# Nanobody variants against an avian interleukin family protein

Asp112 of the target, an interleukin family protein from birds, lay on a helix where four residues of the starting nanobody converged. Beside it were the acidic Asp116 and a hydrophobic surface formed by Ile58, Leu108, Leu111 and Leu115.

Target sequence: ARDPIRTLSILSYPHSLHKVKSSDRCCVTHHLFNFYIDKVFKHCKTEDSYVNRKISSIANSFLSVKRKLEQCHEQNKCMCGQESTEKFKQILVNYEGLNVTSAAIKSLGELDILLDWMEKSG

Starting nanobody: QVQLQESGGGLVQPGGSLRLSCAASGFTFSSYAMSWVRQAPGEGREWVSSINKHLGLPWYADSVKGRFTIARDNVKNTLYLLMDSLKSDDTAVYYCAKHEYAFSDGYYDYWGQGTQVTVSS

This is the structural model for those sequences.
């Protein structure tokens, strides 16, 4: 079966991440990493200890990247325009429209969207 | 040319085990999420399991959790489904499918030809 919640993508509805302006990429990346760290990874525990350790390893990698982005932000290099701020607010609305467990699982499945977007921005 | 070739199906008794393989060619295997989908006689296709591209995170349908394991080998360009504790309800043709993102509402980009699994009591 598909996504058990009949909702559109948390990260892409209504607009793809590929529409984010290049000047906003640092800021959007920082917000999305915070989103995953604060909202997603802590609600994804499973009965499979291997999967749980893998999720923890990913969370640690996200913390490392977040620290580098915070250094960039402190130097006024990570600024969000109004469109990007509204995009992030929409992501939170999409997330909060689902129960927390379903939202976390769906967001974890959408992690590839974020990672692909980051690779293309190079 | 994209090709997905499933193998490893067969006849097995209830409680038995099988390992399905899906050999992929014609595309960059590591750049795509992969899924197993099955179709029982006279029924529509049912999602079984997915594994994402970047991190190898697996997801399973409720009907197979704890019994099936999905794995991928990006060096050998092969997707696996390890099936334990098989039940008669698992009888179906099993297809390997390629798609861009796990849990997207999109459709699969390409399907294999399938391999038959029959669990008879």
């Amino acid at each position: 079966a598909r996504d058990p919640i009949r909702t559109l993508s948390i990260l892409s509805y209504p607009h793809s991440l590929h529409k984010v302006k290049s000047s906003d990429r640092c800021c959007v990346t920082h917000h999305l990493f915070n989103f995953y760290i604060d909202k997603v990874f802590k609600h994804c525990k499973t009965e499979d200890s291997y999967v749980n350790r893998k999720i923890s390893s990913i969370a640690n990698s996200f913390l490392s990247v977040k620290r580098k982005l915070e250094q960039c932000h402190e130097q006024n290099k990570c600024m969000c325009g109004q469109e990007s701020t509204e995009k992030f607010k929409q992501i939170l609305v999409n997330y909060e429209g689902l129960n927390v467990t379903s939202a976390a699982i769906k967001s974890l499945g959408e992690l590839d969207i974020l990672l692909d977007w980051m690779e293309k921005s190079g | 040319q994209v090709q997905l070739q499933e193998s490893g199906g067969g006849l097995v008794q209830p409680g038995g085990s099988l390992r399905l393989s899906c050999a992929a060619s014609g595309f960059t295997f590591s750049s795509y999420a992969m899924s197993w989908v099955r179709q029982a006689p006279g029924e529509g296709r049912e999602w079984v399991s997915s594994i994402n591209k970047h991190l190898g995170l697996p997801w399973y349908a409720d009907s197979v959790k704890g019994r099936f394991t999905i794995a991928r080998d990006n060096v050998k360009n092969t997707l696996y489904l390890l099936m334990d504790s098989l039940k008669s309800d698992d009888t179906a043709v099993y297809y390997c499918a390629k798609h861009e993102y796990a849990f997207s509402d999109g459709y699969y980009d390409y399907w294999g030809q399938g391999t038959q699994v029959t669990v008879s009591s």

All structures and outcomes described here came from computational prediction, and none was measured in an experiment. Residues are numbered sequentially along each chain, without an antibody numbering scheme. Each variant was built on the current lead and compared with it.

## CDR3 and the target's N-terminal segment

D105W was predicted to impair binding severely. The binder's Asp105 had only grazed target Arg2, yet with tryptophan there the nanobody could not be placed reliably. So faint a contact did not explain the loss, although the loop may have lacked room for a large ring.

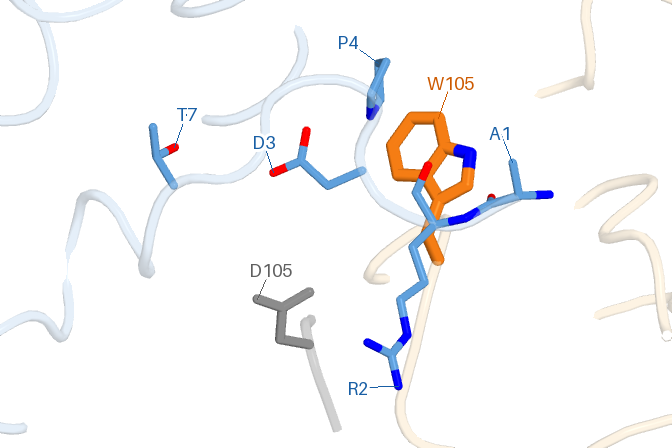
D105W overlaid on the earlier pose near target Arg2, Asp3 and Pro4, with the old side chain gray, the new one orange and target residues blue. Only one of the repeated predictions is pictured each time, with dashes for its possible hydrogen bonds; only those that persist from model to model count as bonds in the text.

A102V gave stronger predicted binding and became the current lead. Alanine had brushed target Gly109, whereas valine also lightly touched Ile5 and Glu110, and the neighboring binder residue Phe103 now rested against Gly109. A modest gain in bulk probably helped fill the space over this glycine.

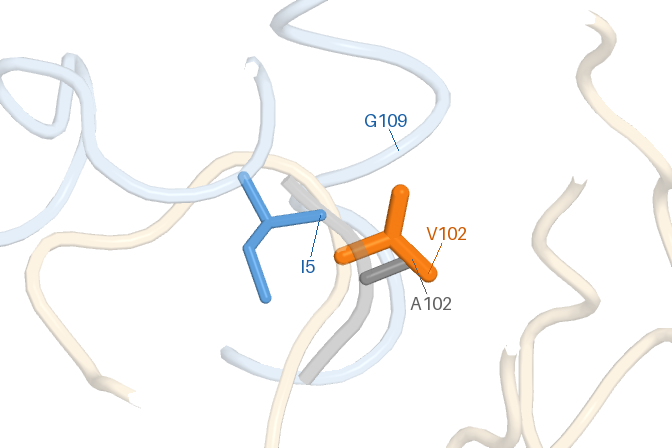
A102V beside target Ile5 and Gly109.

With Y108R, predicted binding was much weaker. The binder's Tyr108 had lain against target Ile5, and the arginine variant yielded no dependable complex. A flexible, charged side chain was presumably a poor replacement for an aromatic face over isoleucine.

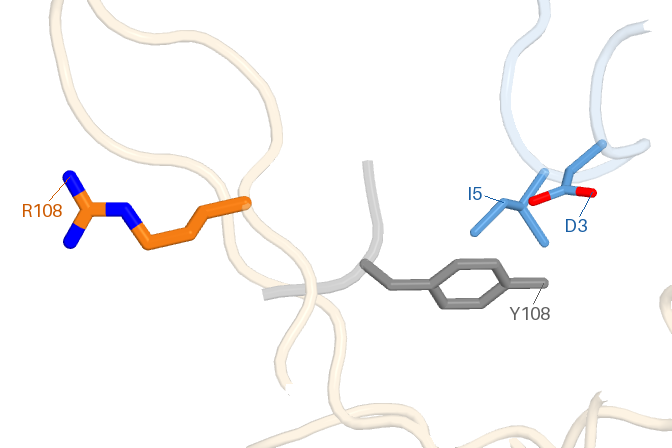
Y108R overlaid on the earlier pose, with target Asp3 and Ile5.

## The helical face and nearby loop positions

L57A weakened predicted binding sharply. In CDR2, Leu57 had spanned two target helices, touching Lys54, Ile58 and Leu108. With alanine the binding mode became uncertain, probably because a methyl group could not cover this largely nonpolar patch.

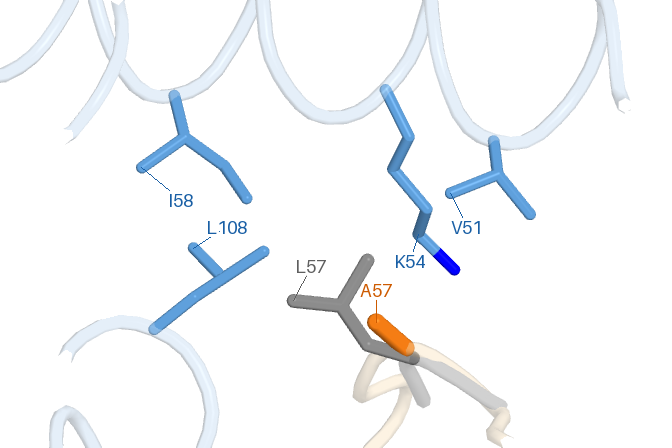
L57A overlaid on the earlier pose, with target Val51, Lys54, Ile58 and Leu108.

Y101W was predicted to impair binding. The binder's Tyr101 had contacted target Asp112, Ile113 and Asp116 and formed a hydrogen bond to Asp116. Tryptophan lay against Glu110 and Ile113 without that bond, and binder Phe103 lost its contact with Gly109. The tyrosine hydroxyl appeared more useful here than a larger ring.

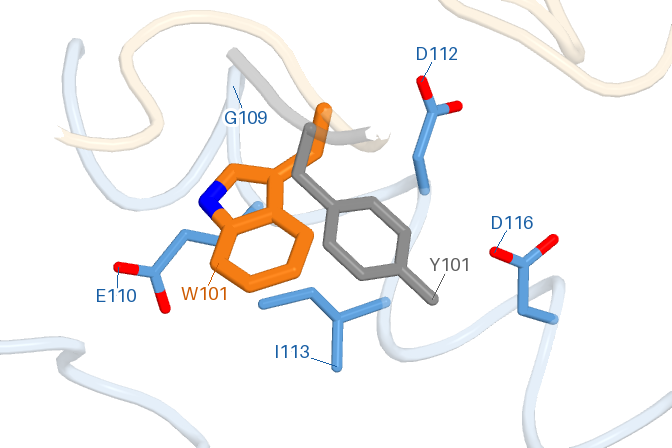
Y101W among target Glu110, Asp112, Ile113 and Asp116.

Predicted binding fell steeply with H99L. The binder's His99 had no consistent target contact at this stage, so the contacts did not explain why leucine left the complex unresolved. Histidine may have supported the shape of CDR3 from its base.

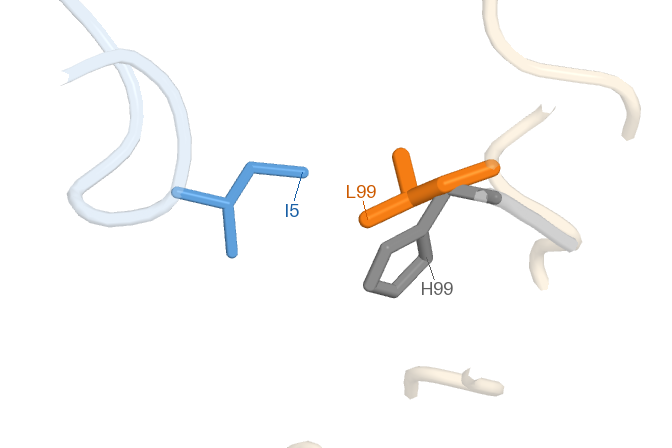
H99L overlaid on the earlier pose near target Ile5.

S50E also made predicted binding much weaker. The binder's Ser50 had no stable partner on the target, and the glutamate variant could not be positioned with confidence. No lost contact accounted for this, though a longer, charged side chain may have disturbed the surrounding loops.

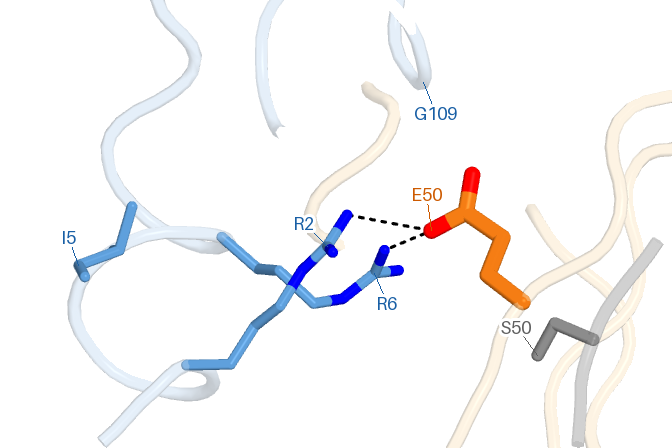
S50E with target Arg2, Ile5, Arg6 and Gly109.

L55F was predicted to improve binding and was carried forward. Like leucine, the binder's Phe55 kept a backbone hydrogen bond to target Lys54 and nestled against Ile58, Leu111 and Leu115. Binder Val102 also settled more closely onto target Gly109. Since position 55 kept the same partners, the ring probably filled the same hydrophobic surface more completely.

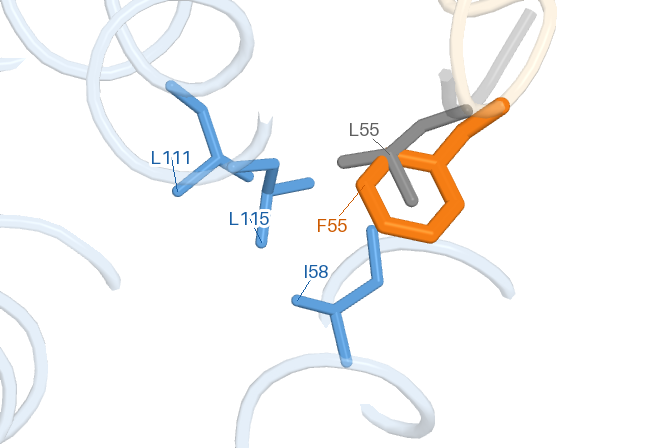
L55F against target Ile58, Leu111 and Leu115.

W59F and S104G, introduced together, strengthened predicted binding, and both entered the current lead. The binder's Phe59 retained tryptophan's contacts with target Leu108 and Gly109 and added Ile105. Binder Gly104 lightly touched target Ile5, Arg6 and Thr7, where serine had made no lasting contact. Nearby in CDR3, Phe103 reached target Ile5, and Asp105 formed a hydrogen bond to the backbone of target Ser9. This variant alone could not apportion the gain between the substitutions.

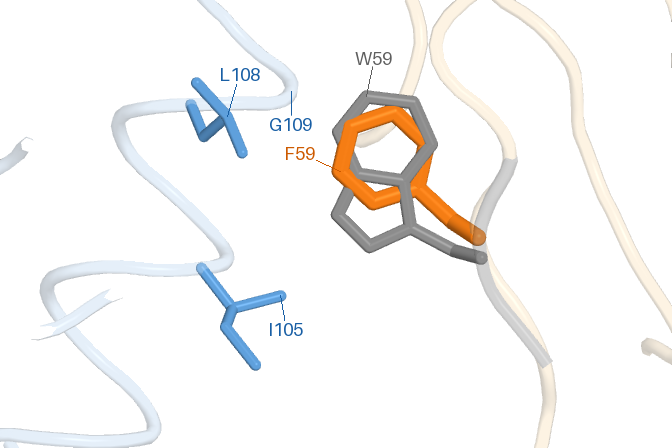
W59F beside target Ile105, Leu108 and Gly109.

N52T improved predicted binding and was retained. The binder's Asn52 had pressed against target Asp112 and formed a hydrogen bond to it, whereas threonine only skimmed Gly109 and Asp112. The bond from binder Asp105 to target Ser9 also disappeared. These losses did not explain the improvement, which may have reflected a better fit of threonine within CDR2.

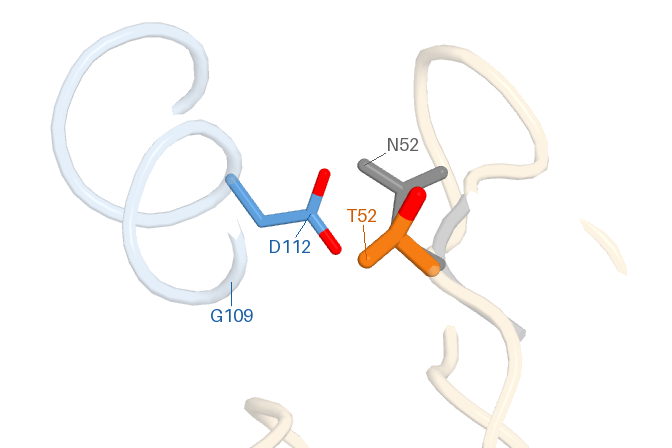
N52T near target Gly109 and Asp112.

K53N was predicted to impair binding greatly. The binder's Lys53 had formed a salt bridge with target Asp116, while lying against Asp112 and bonding to it through the backbone. Asparagine gave no reliable binding mode, consistent with a need for length and positive charge at this acidic patch.

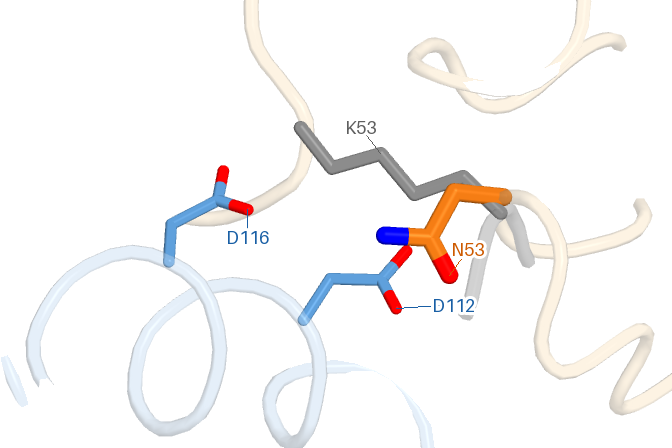
K53N overlaid on the earlier pose, with target Asp112 and Asp116.

Predicted binding was far weaker with P58L. The binder's Pro58 had sat against target Val51, but leucine made only a glancing contact with Tyr50. Proline may have supplied both a close fit and a backbone constraint that positioned its CDR2 neighbors.

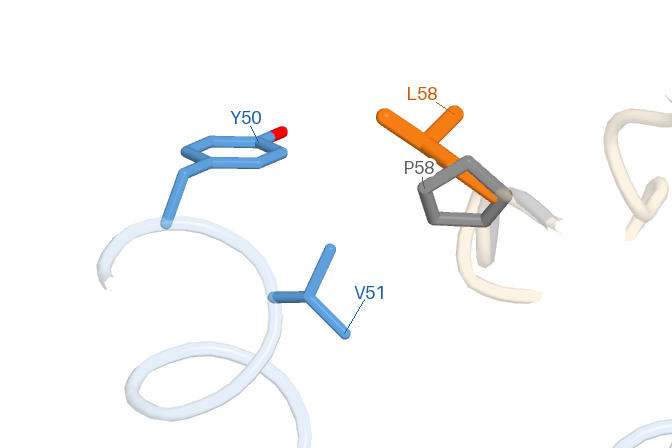
P58L beside target Tyr50 and Val51.

## Along the CDR3 loop

Y107Q gave stronger predicted binding and joined the current lead. The binder's Tyr107 had no persistent target contact, and glutamine merely brushed Ile5. That contact was too slight to explain the result, although removing the ring may have let CDR3 settle along the target's N-terminal segment.

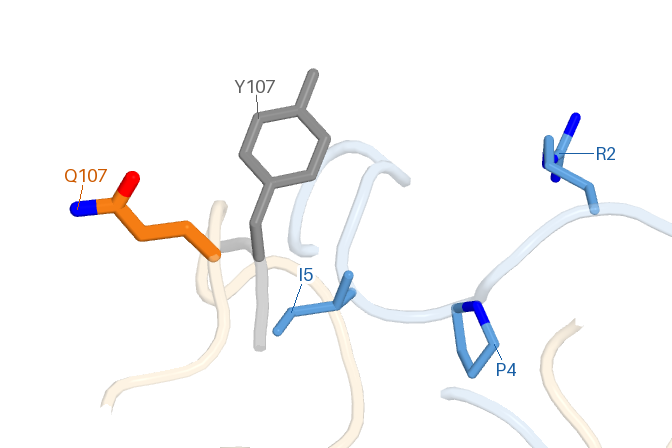
Y107Q near target Arg2, Pro4 and Ile5.

E100D was predicted to weaken binding substantially. The binder's Glu100 had been close to the similarly charged target Asp116, and aspartate withdrew from the target. Any relief of repulsion was apparently outweighed by changes elsewhere. Binder Tyr101 lost its hydrogen bond and packing with Asp116, and Val102 lost contact with target Pro4, although binder Trp47 and Phe59 gained contacts with target Arg2 and Leu108, respectively. The shorter side chain may have shifted the loop.

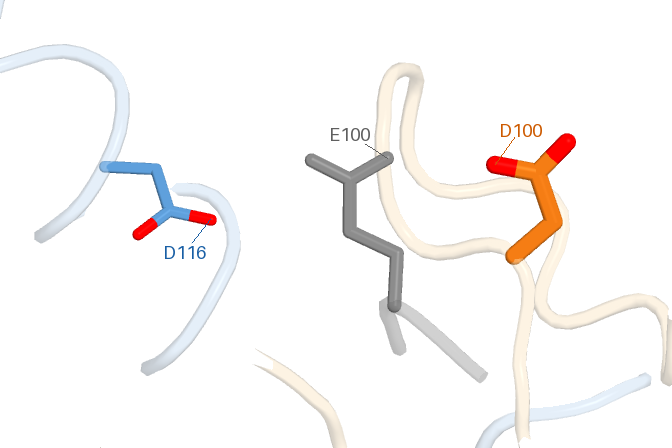
E100D near target Asp116.

G104S, which restored the starting serine, made predicted binding weaker. In the current lead, Gly104 had formed a hydrogen bond with target Pro4, backbone to backbone, whereas serine made no regular contact. Binder Val102 lost its packing against Pro4 and its backbone bond with target Ile5, and binder Trp47 lost contact with target Asp3, while Phe59 gained one with target Leu108. This isolated a benefit of glycine in this background, probably from letting the two backbones approach closely.

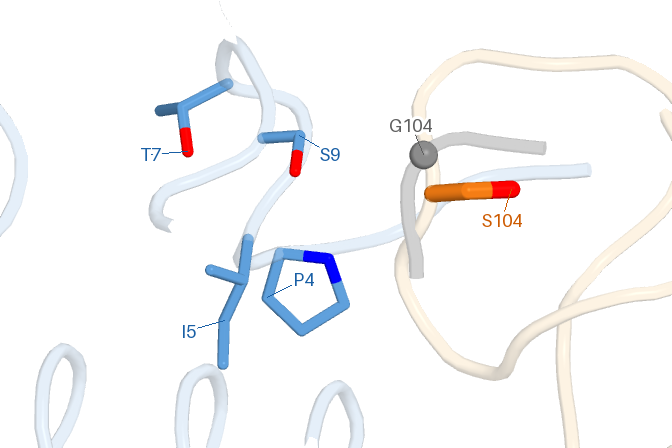
G104S with target Pro4, Ile5, Thr7 and Ser9.

D105S caused a large drop in predicted binding. The binder's Asp105 had rested against target Ile5 and shared a backbone hydrogen bond with it, and serine kept neither interaction. Binder Tyr101 lost its packing against target Asp112 and Asp116, and Glu100 moved away from Asp116, while Phe59 gained contact with target Leu108. Because serine could in principle form the same backbone bond, aspartate probably helped maintain the loop's conformation, which would also fit the result with tryptophan.

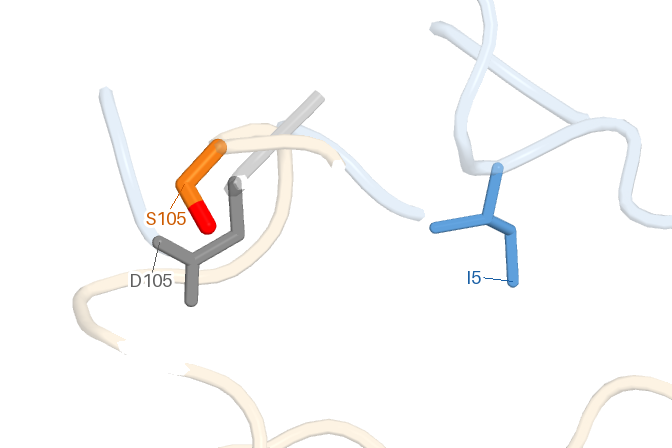
D105S beside target Ile5.

## The assembled interface

The best design was the Y107Q variant, which also carried N52T, L55F, W59F, A102V and S104G. Its predicted binding was far stronger than that of the starting nanobody, and its interface was modelled with confidence.

Final nanobody: QVQLQESGGGLVQPGGSLRLSCAASGFTFSSYAMSWVRQAPGEGREWVSSITKHFGLPFYADSVKGRFTIARDNVKNTLYLLMDSLKSDDTAVYYCAKHEYVFGDGQYDYWGQGTQVTVSS

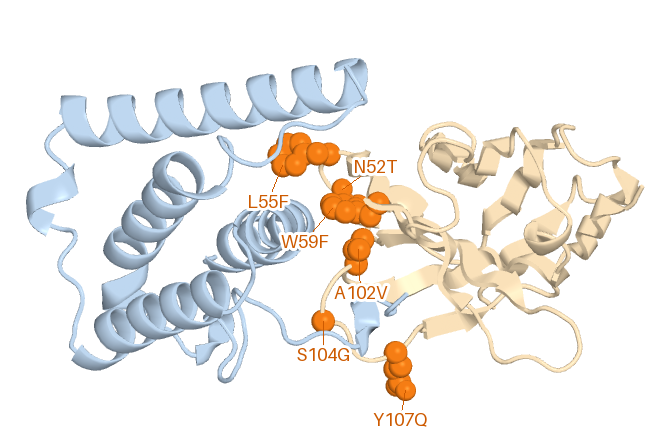
The final complex, with the target pale blue, the binder pale orange and side chains that differ from the start shown as orange spheres.

On the target's hydrophobic helical surface, the predictions favored closely fitting nonpolar side chains from CDR2: Phe55 over target Ile58, Leu111 and Leu115, Leu57 against Lys54 and Leu108, and Pro58 against Val51. Binder Phe59 covered target Ile105 and Gly109, although its substitution was never tested alone. At target Asp112 and Asp116, the favored arrangement combined the binder's positively charged Lys53 with hydrogen bonds from His54 and Tyr101, and threonine was preferred to asparagine at position 52.

Along the target's N-terminal segment, the predictions favored a CDR3 that could pair through its backbone. Binder Val102, Asp105 and Gly106 bonded in this way to target Ile5, and Gly104 to Pro4, while binder Trp47, His99, Phe103 and Tyr108 packed around the segment. Valine was preferred to alanine at position 102, glycine to serine at 104, and glutamine to tyrosine at 107.

The predictions argued against shortening the binder's Leu57, removing the charge of Lys53, exchanging Pro58 for leucine, or replacing Tyr101 with tryptophan or Tyr108 with arginine. They also favored keeping Ser50, His99, Glu100 and Asp105, where sparse or seemingly unfavorable contacts in the starting design were a poor guide to what could be changed.